# Nanobody design against a bacterial DUF6957 family protein

The target is a bacterial DUF6957 family protein: MSTPTEALNGLDLCVQEAADLVEREYGPGQRWCLVKHWTMLTVAGVGQPLLYAETVIHDSAGRFAQGEWVRTSPAVEPPANGLFRTRNTLYILNGPGAAASTTPQVVLSLH

The starting nanobody, numbered sequentially rather than by an antibody scheme, is: QVQLQESGGGLVQAGGSLRVSCAASGRVSRSDTLAWFRQAPGKEREFLAAMFHDGLALYGDSVRGRFTISRDYAKNSVDLQLDGLRPEDTAVYYCAAYLRRSGIDRSPPKVYWGQGTQVTVSS

The predicted pose of the binder on its target:
């Protein structure tokens, strides 16, 4: 059993509200993805967390269909305020989620 | 049967560079994750780097900024460029393949290991 699982709450935005937030704070060219049922994964021996989300609500670049899951690249800055930023995408974390610690072996099995 | 063959190990002076390579054969596909680990005598095996099928690279803390993983999908191989080598990088370097599971296969994920290649860094 992983003892460092922590329940968290994200934002509560509809797609339009997320789009408005991104345009206001980051500009109209920022790629973004609204997700739910998300987990931030801290991987032993890896200094940057990854995001796993069971459900994509909306992907601004059309890379994921609605309802698909996603495993992201590592965060490029500490996640905060319901936002998880990768090199290419701002993930907006909606609803309940979690933070957990894991191992490379577990993450390498997520395809 | 999956086979992973590491090569490129050797002796190098501190501050030097070396490139280790891993050729995959058998059932390892472009959709599988290839990774590098190392193990020094008396220590646990340490994660170094991995390349996922989508091009994502993941690095361990001890090597970020010094090692670079790259993957040749045509040759089904993965290389690890070792720069800024230090005596504490001395270890056997292992390639691993984490095979993608089918949707109906409920068994644990399959991991295959190579035999390793020795990297020795002298002062």
């Amino acid at each position: 059993m992983s003892t460092p699982t922590e329940a968290l709450n994200g934002l509560d935005l509809c797609v339009q509200e997320a789009a408005d937030l991104v345009e206001r704070e980051y500009g109209p060219g920022q790629r973004w993805c609204l997700v739910k049922h998300w987990t931030m994964l801290t991987v032993a021996g890896v200094g940057q967390p990854l995001l796993y989300a069971e459900t994509v609500i909306h992907d601004s670049a059309g890379r994921f269909a609605q309802g698909e899951w996603v495993r992201t690249s590592p965060a490029v800055e500490p996640p905060a305020n319901g936002l998880f930023r990768t090199r290419n995408t701002l993930y907006i974390l909606n609803g309940p989620g979690a933070a957990a610690s894991t191992t490379p072996q577990v993450v390498l099995s997520l395809h | 049967q999956v086979q992973l063959q590491e090569s490129g190990g050797g002796l190098v002076q501190a501050g030097g560079s070396l490139r280790v390579s891993c050729a995959a054969s058998g059932r390892v596909s472009r959709s599988d994750t290839l990774a590098w680990f190392r193990q020094a005598p008396g220590k646990e095996r340490e994660f170094l780097a991995a390349m996922f099928h989508d091009g994502l690279a993941l690095y361990g803390d001890s090597v970020r900024g010094r090692f670079t993983i790259s993957r040749d999908y045509a040759k089904n191989s993965v290389d690890l460029q070792l720069d800024g080598l230090r005596p504490e990088d001395t270890a056997v370097y292992y390639c691993a393949a984490y095979l993608r599971r089918s949707g109906i296969d409920r068994s644990p994920p399959k991991v295959y290991w190579g035999q390793g290649t020795q990297v020795t860094v002298s002062s």

Every structure and binding outcome here comes from prediction, with nothing tested by experiment.

## CDR2 and nearby loops

What does p.Ala57Ile + p.Ser102Asn + p.Ile104Tyr do to the starting nanobody?

Predicted affinity is essentially unchanged, so the starting sequence remains the working design. These positions, one in CDR2 and two in CDR3, make no lasting contact with the target before or after the swaps, which probably explains the indifference.

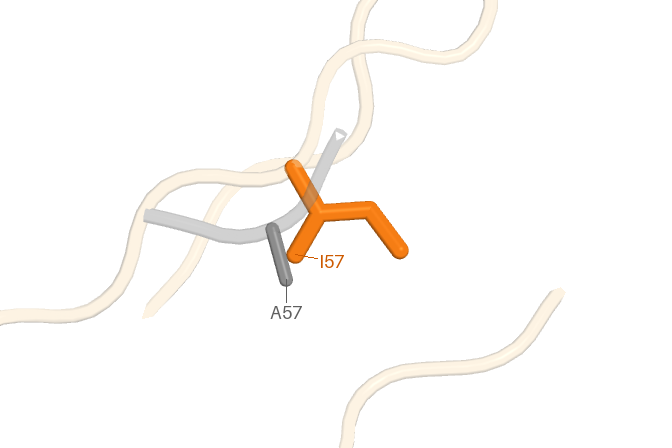
The binder's p.Ala57Ile has no target residue close enough to draw; close-ups show old side chains in gray, new ones in orange and target residues in blue. These views use one predicted model apiece and draw its polar contacts as dashes; the text follows the consensus of the predictions, so the two can differ.

How does p.Phe52Tyr + p.Leu56Phe + p.Tyr98His fare?

It ranks worse and is dropped. In the working design, binder Phe52 lies against target Arg71, Val107 and Leu108, Leu56 against target Ser73, and CDR3's Tyr98 against target Gln105 and Leu108. The mutant cannot be placed reliably, so added polarity or bulk is only a possible explanation.

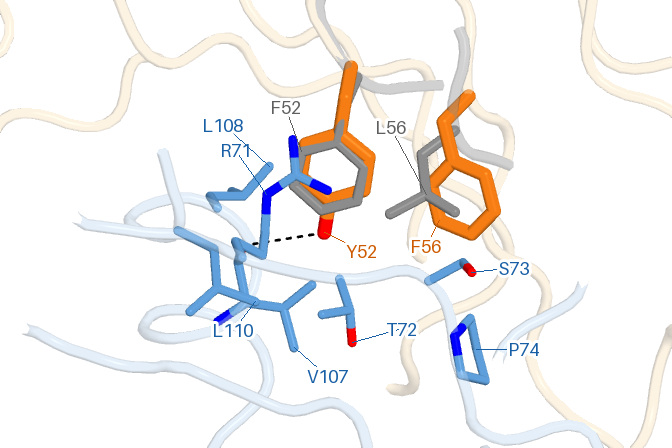
The swaps p.Phe52Tyr + p.Leu56Phe are shown near target Arg71, Ser73, Val107 and Leu108.

What about the conservative pair p.Asp54Asn + p.Leu58Ile?

The result is a predicted loss, with no dependable model of the complex. Asparagine lacks the charge that binder Asp54 uses in a salt bridge to target Arg71, and isoleucine reshapes the side chain touching target Val46. Either could matter, and neither is kept.

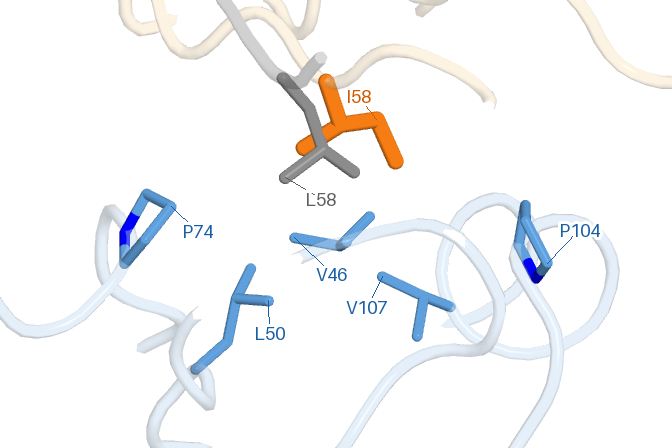
The swap p.Leu58Ile is shown with target Val46, Pro104 and Val107.

How does the target respond to p.Phe52Arg + p.Asp54Trp + p.Arg100Ser?

Predicted affinity falls, and the binding arrangement becomes uncertain. The CDR2 swaps put a positive charge near target Arg71 while removing its acidic partner, a plausible mismatch. Binder Arg100, in CDR3, had only grazed target His111. The working design stays.

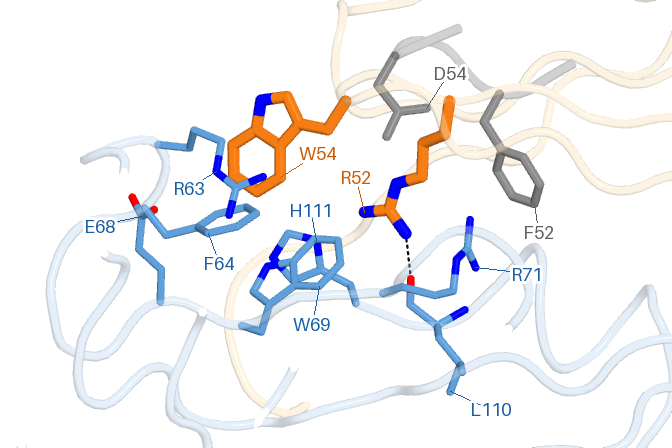
The swaps p.Phe52Arg + p.Asp54Trp are shown near target Trp69, Arg71 and His111.

What follows from p.Phe52Trp + p.Asp54Tyr + p.Leu58Asn?

This mutant is computed to be unfavorable and is set aside, again without a trustworthy placement. It enlarges the ring at binder position 52, removes the charge facing target Arg71 and makes the contact with target Val46 polar. Their effects cannot be separated.

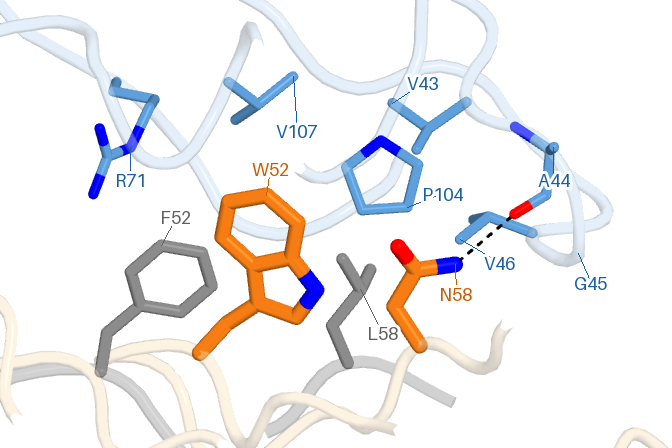
The swaps p.Phe52Trp + p.Leu58Asn are shown with target Val46, Arg71, Pro104 and Val107.

## CDR3 and the residues around target Leu108

What happens with p.Ala35Pro + p.Ile104Tyr?

A large predicted gain makes this the working design. In CDR1, Pro35 rests against target Leu108, which alanine had only brushed. Binder Tyr104 reaches target Gly67 and Glu68 and hydrogen-bonds to the backbone of Gln66. The nanobody also shifts, bringing its Leu58 onto target Val107 and its Arg64 to the backbone of target Ala44. Tyr104 made no lasting contact in the first mutant, so it may depend on this new seating.

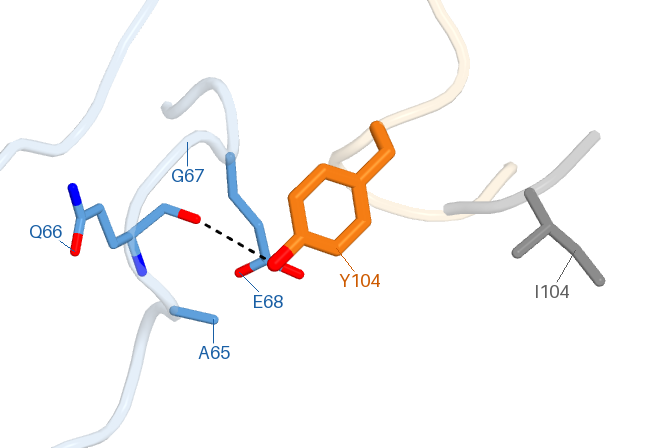
The swap p.Ile104Tyr is shown with target Gln66, Gly67 and Glu68, with the old binder laid onto the new pose.

What is the effect of p.Lys110Pro alone?

Predicted affinity rises, and the swap is carried forward. Neither residue at this CDR3 position keeps contact with the target, so contacts do not explain the gain. Proline may stiffen the loop in a useful shape.

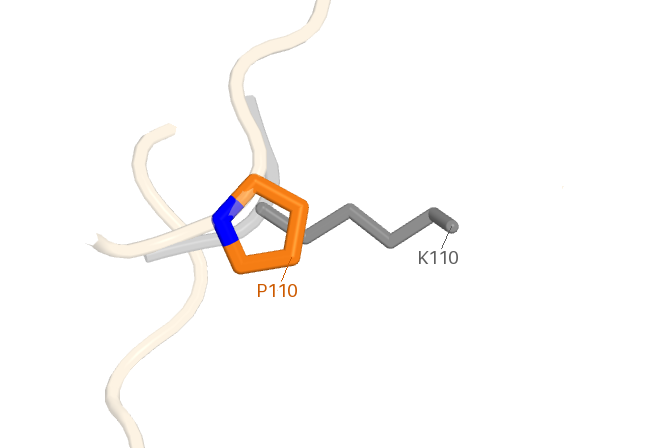
The swap p.Lys110Pro is shown, with no target residue near enough to draw.

How does p.Phe52Tyr fare by itself?

It ranks far worse and is dropped. Binder Phe52 had been touching target Val107 and Leu108. Tyrosine gains contact with target Arg71 and a hydrogen bond to the Leu108 backbone, but leaves Val107. The new bond may not repay the cost of bringing a hydroxyl into a nonpolar patch.

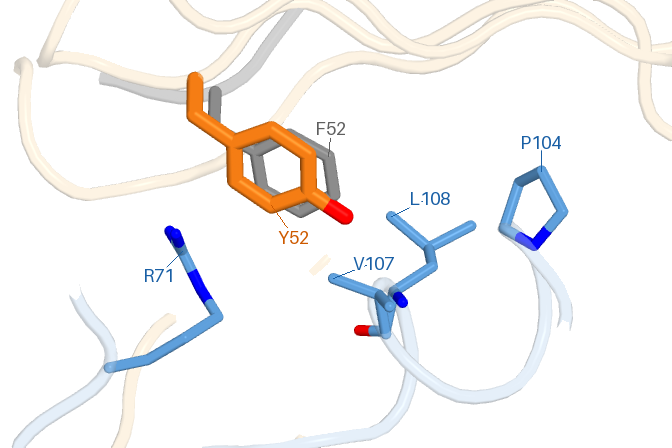
The swap p.Phe52Tyr is shown with target Arg71, Val107 and Leu108.

What does p.Phe52Gly + p.Pro109Asn do?

Predicted affinity falls sharply, and the nanobody sits differently. Binder Gly52 hardly reaches target Leu108, while Asn109 in CDR3 gives up proline's contacts with target Ser109 and His111. The lost packing probably accounts for the result, and both original residues stay.

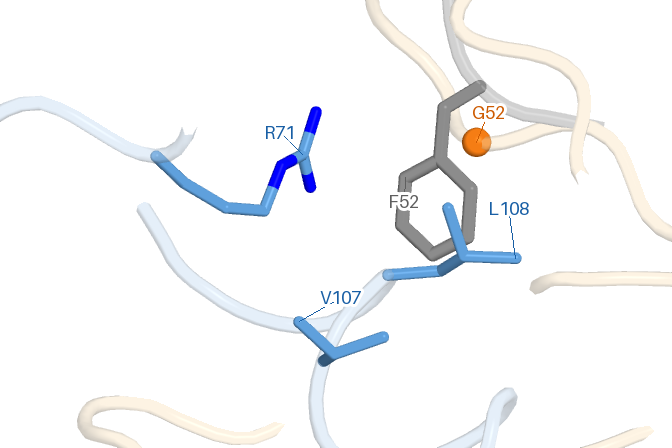
The swap p.Phe52Gly is shown with target Arg71, Val107 and Leu108.

How does CDR3 respond to p.Arg101Tyr + p.Ser102Asn + p.Tyr104Met?

A large predicted loss rules this mutant out. In the working design, binder Arg101 meets target His111, Ser102 hydrogen-bonds through its backbone to target Trp69, and Tyr104 bonds to the target's Gln66 backbone. Methionine has no hydroxyl to offer, but with no reliable model the cause remains open.

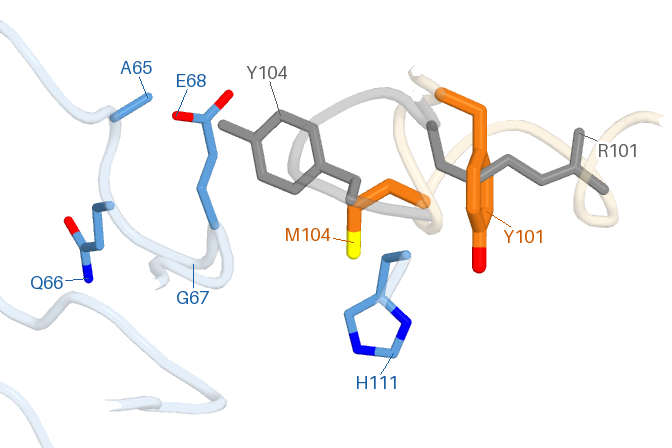
The swaps p.Arg101Tyr + p.Tyr104Met are shown with target Gln66, Glu68 and His111, with the mutant laid onto the earlier pose.

What comes of p.Tyr98Phe + p.Arg100Lys?

The pair is computed to be strongly unfavorable and is discarded. Binder Tyr98 had rested on target Leu108, and Arg100 on target Trp69. The swaps remove a hydroxyl and a flat guanidinium group suited to lying against a ring. Either may matter, but the mutant's placement is too uncertain to tell.

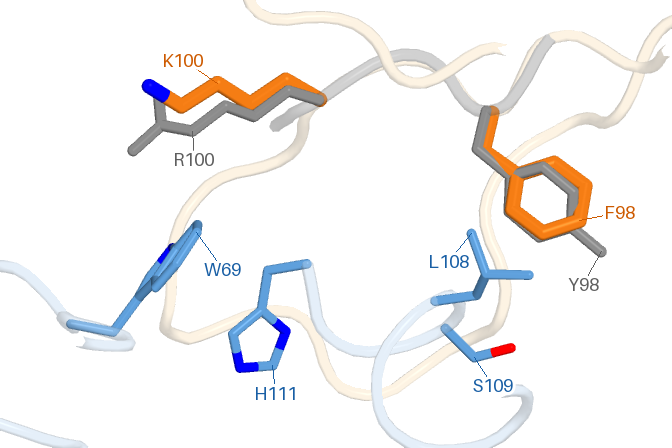
The swaps p.Tyr98Phe + p.Arg100Lys are shown with target Trp69, Leu108 and His111, with the mutant laid onto the earlier pose.

## The CDR2 and CDR3 flanks

Where does p.Leu56Ser + p.Tyr59Glu + p.Ser102Asp rank?

It ranks worse and is not kept. Binder Ser56 makes only glancing contacts where leucine had pressed on target Leu50 and Pro74. Position 59 stays peripheral, and Asp102 keeps the backbone bond to target Trp69. The nanobody shifts, taking its Phe52 off target Val107 and Leu108, so weaker hydrophobic packing is a likely cause.

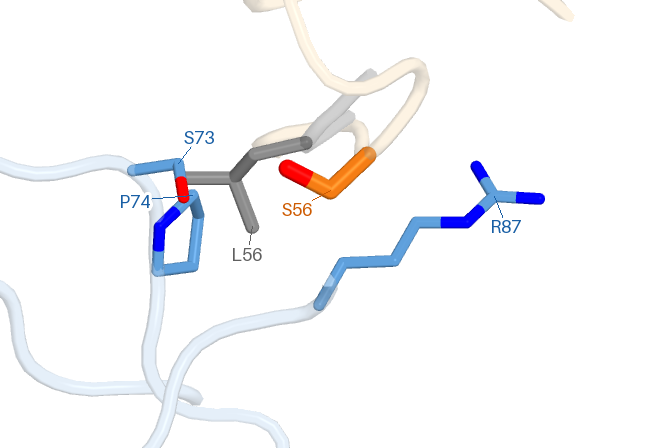
The swap p.Leu56Ser is shown with target Ser73, Pro74 and Arg87, with the old binder laid onto the new pose.

What does p.Pro109His change?

Predicted affinity falls, so proline stays. Histidine keeps the contacts with target Ser109 and His111, hydrogen-bonds to their backbones and reaches target Leu110, although binder Arg101 stops packing against His111. More contacts at one position need not help, and proline's restraint on the loop may be worth more.

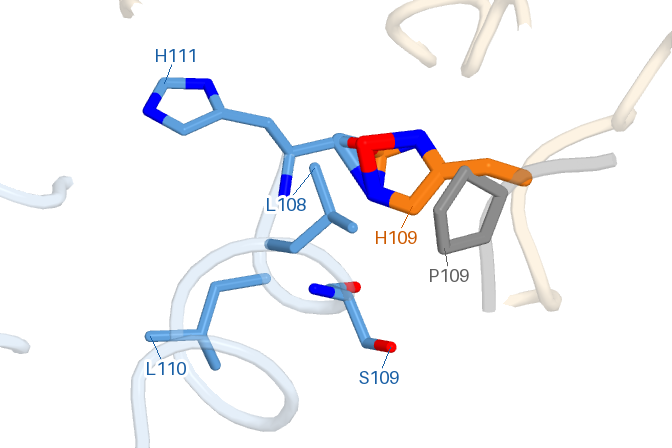
The swap p.Pro109His is shown with target Ser109, Leu110 and His111.

What is the outcome of p.Asp54His?

It is a large predicted loss, and aspartate is retained. The salt bridge to target Arg71 gives way to a hydrogen bond with that residue's backbone. Binder Leu56 also leaves target Leu50, and binder Ser102 loses its bond to target Trp69. An acid appears to suit this spot better.

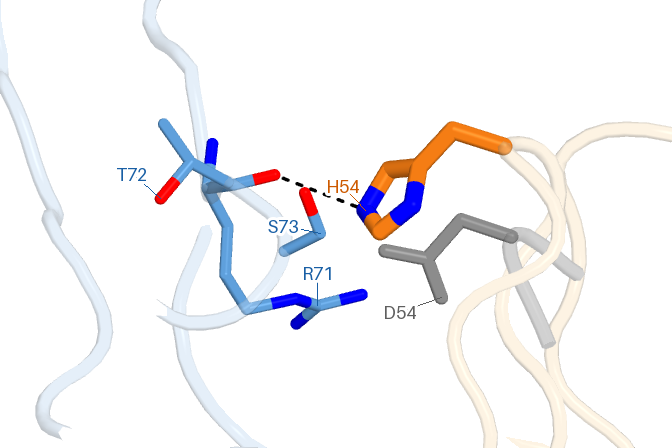
The swap p.Asp54His is shown with target Arg71, Thr72 and Ser73.

How does p.Leu58Trp + p.Tyr59Ile + p.Arg106Phe compare?

It ranks far worse, has no credible placement and is dropped. Binder Leu58 had fitted among target Val43, Pro104 and Val107, where tryptophan may be too bulky. Phenylalanine cannot reproduce the hydrogen bonds from binder Arg106 to the backbones of target Glu54 and Gly67. Tyr59 had been marginal.

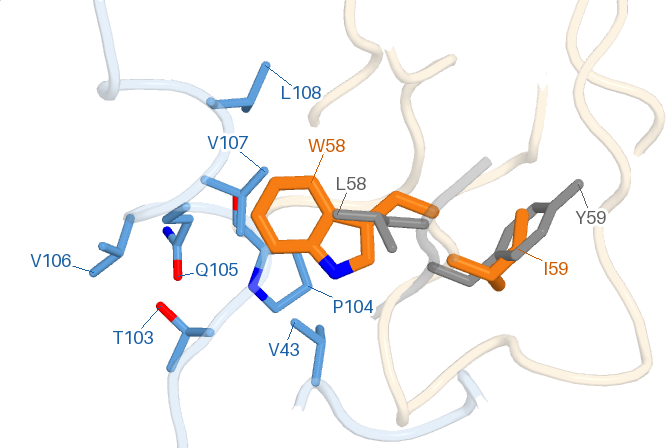
The swaps p.Leu58Trp + p.Tyr59Ile are shown with target Val43, Pro104 and Val107, with the mutant laid onto the earlier pose.

What results from p.Pro35Ala + p.Arg106Gln?

A predicted loss leaves the working design in place. Binder Ala35 no longer holds target Leu108, and the shorter Gln106 loses the bonds to target Glu54 and Gly67, only skimming His111. Both changes plausibly contribute.

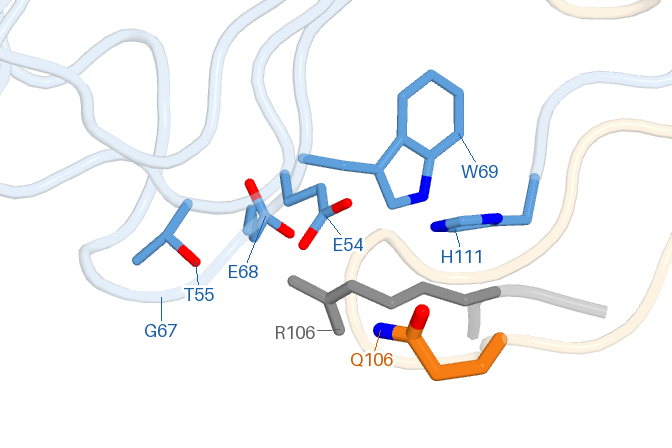
The swap p.Arg106Gln is shown with target Glu54, Gly67 and His111.

How does p.Asp54Lys + p.Gly103Glu turn out?

Predicted affinity falls steeply, and the mutant, which cannot be positioned with confidence, is rejected. Binder Lys54 would face target Arg71 with a like charge. Glu103 adds bulk and negative charge where glycine's backbone had paired with target Trp69, next to Glu68. Repulsion at either site is possible.

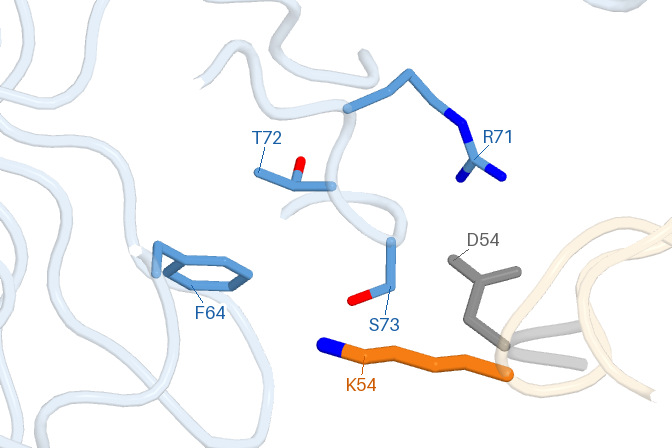
The swap p.Asp54Lys is shown with target Phe64, Arg71 and Ser73, with the mutant laid onto the earlier pose.

## CDR1 and the tip of CDR3

What does p.Thr33Leu + p.Gly103Asn + p.Tyr104Asn bring?

It brings a predicted gain and becomes the working design. Binder Leu33 packs against both target Leu108 and His111. Asn103 preserves the backbone pairing with target Trp69, adds a side-chain hydrogen bond there and touches target Phe64 and Glu68. Asn104 keeps only the Glu68 contact. These additions seem to outweigh what disappears, including the salt bridge between binder Asp54 and target Arg71, though no single swap can take the credit.

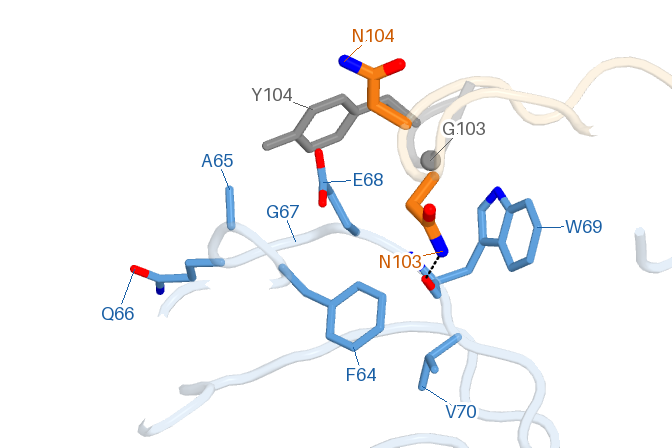
The swaps p.Gly103Asn + p.Tyr104Asn are shown with target Phe64, Glu68 and Trp69.

What happens with p.Pro35Ala + p.Arg100Gln + p.Asn103Gly?

The combination is computed to be strongly unfavorable and is not kept. Binder Ala35 scarcely meets target Leu108, and Gln100 trades packing on target His111 for a hydrogen bond to Arg71. Gly103 retains the backbone pairing with target Trp69 but loses asparagine's extra contacts. Binder Ser31 and Leu33 also release His111, suggesting a general loosening.

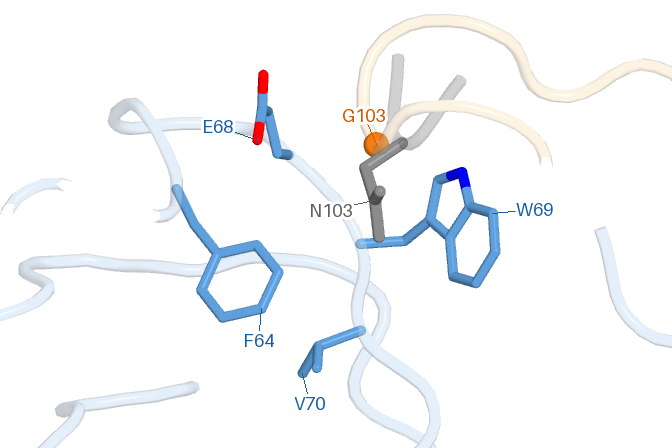
The swap p.Asn103Gly is shown with target Phe64, Glu68 and Trp69.

## What this target wants

The best design carries p.Thr33Leu + p.Ala35Pro + p.Gly103Asn + p.Ile104Asn + p.Lys110Pro. It ranks far better than the start, and its interface is predicted with confidence.

Its sequence is: QVQLQESGGGLVQAGGSLRVSCAASGRVSRSDLLPWFRQAPGKEREFLAAMFHDGLALYGDSVRGRFTISRDYAKNSVDLQLDGLRPEDTAVYYCAAYLRRSNNDRSPPPVYWGQGTQVTVSS

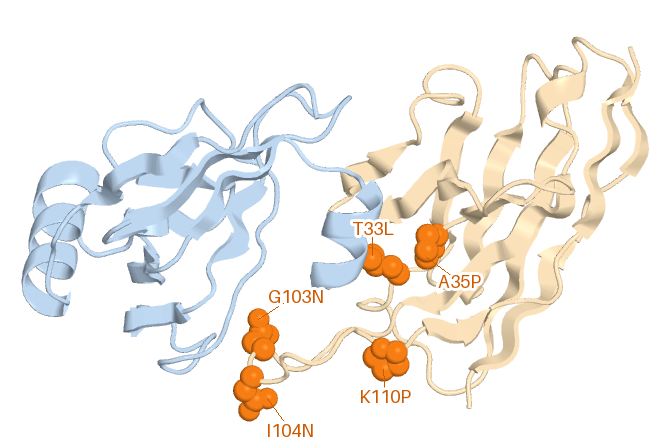
The final complex is shown with the target in pale blue, the binder in pale orange and side chains that differ from the start as orange spheres.

The predictions favor nonpolar cover for target Pro104, Val107 and Leu108, supplied by binder Leu33, Pro35, Phe47, Phe52, Leu58 and Tyr98, with Leu56 against target Val46 and Pro74. Phenylalanine is preferred at position 52, where even an added hydroxyl is computed to be costly.

Along target Gly67 to Trp69 and at the terminal His111, they favor hydrogen bonds to the backbone together with close packing. Binder Asn103, Arg101 and Arg106 provide these, and Arg100 adds packing on His111. Position 104 need not be aromatic. Prolines at binder positions 109 and 110 are favored, perhaps for loop shape, as is the acidic Asp54, although its salt bridge is absent from the final model.

The predictions argue against shrinking the hydrophobic contacts or making them polar, placing positive charge near target Arg71, and replacing the CDR3 arginines, though these lessons rest largely on combined swaps. An extra hydrogen bond is not enough reason to keep a swap, since several mutants gain one and still rank worse.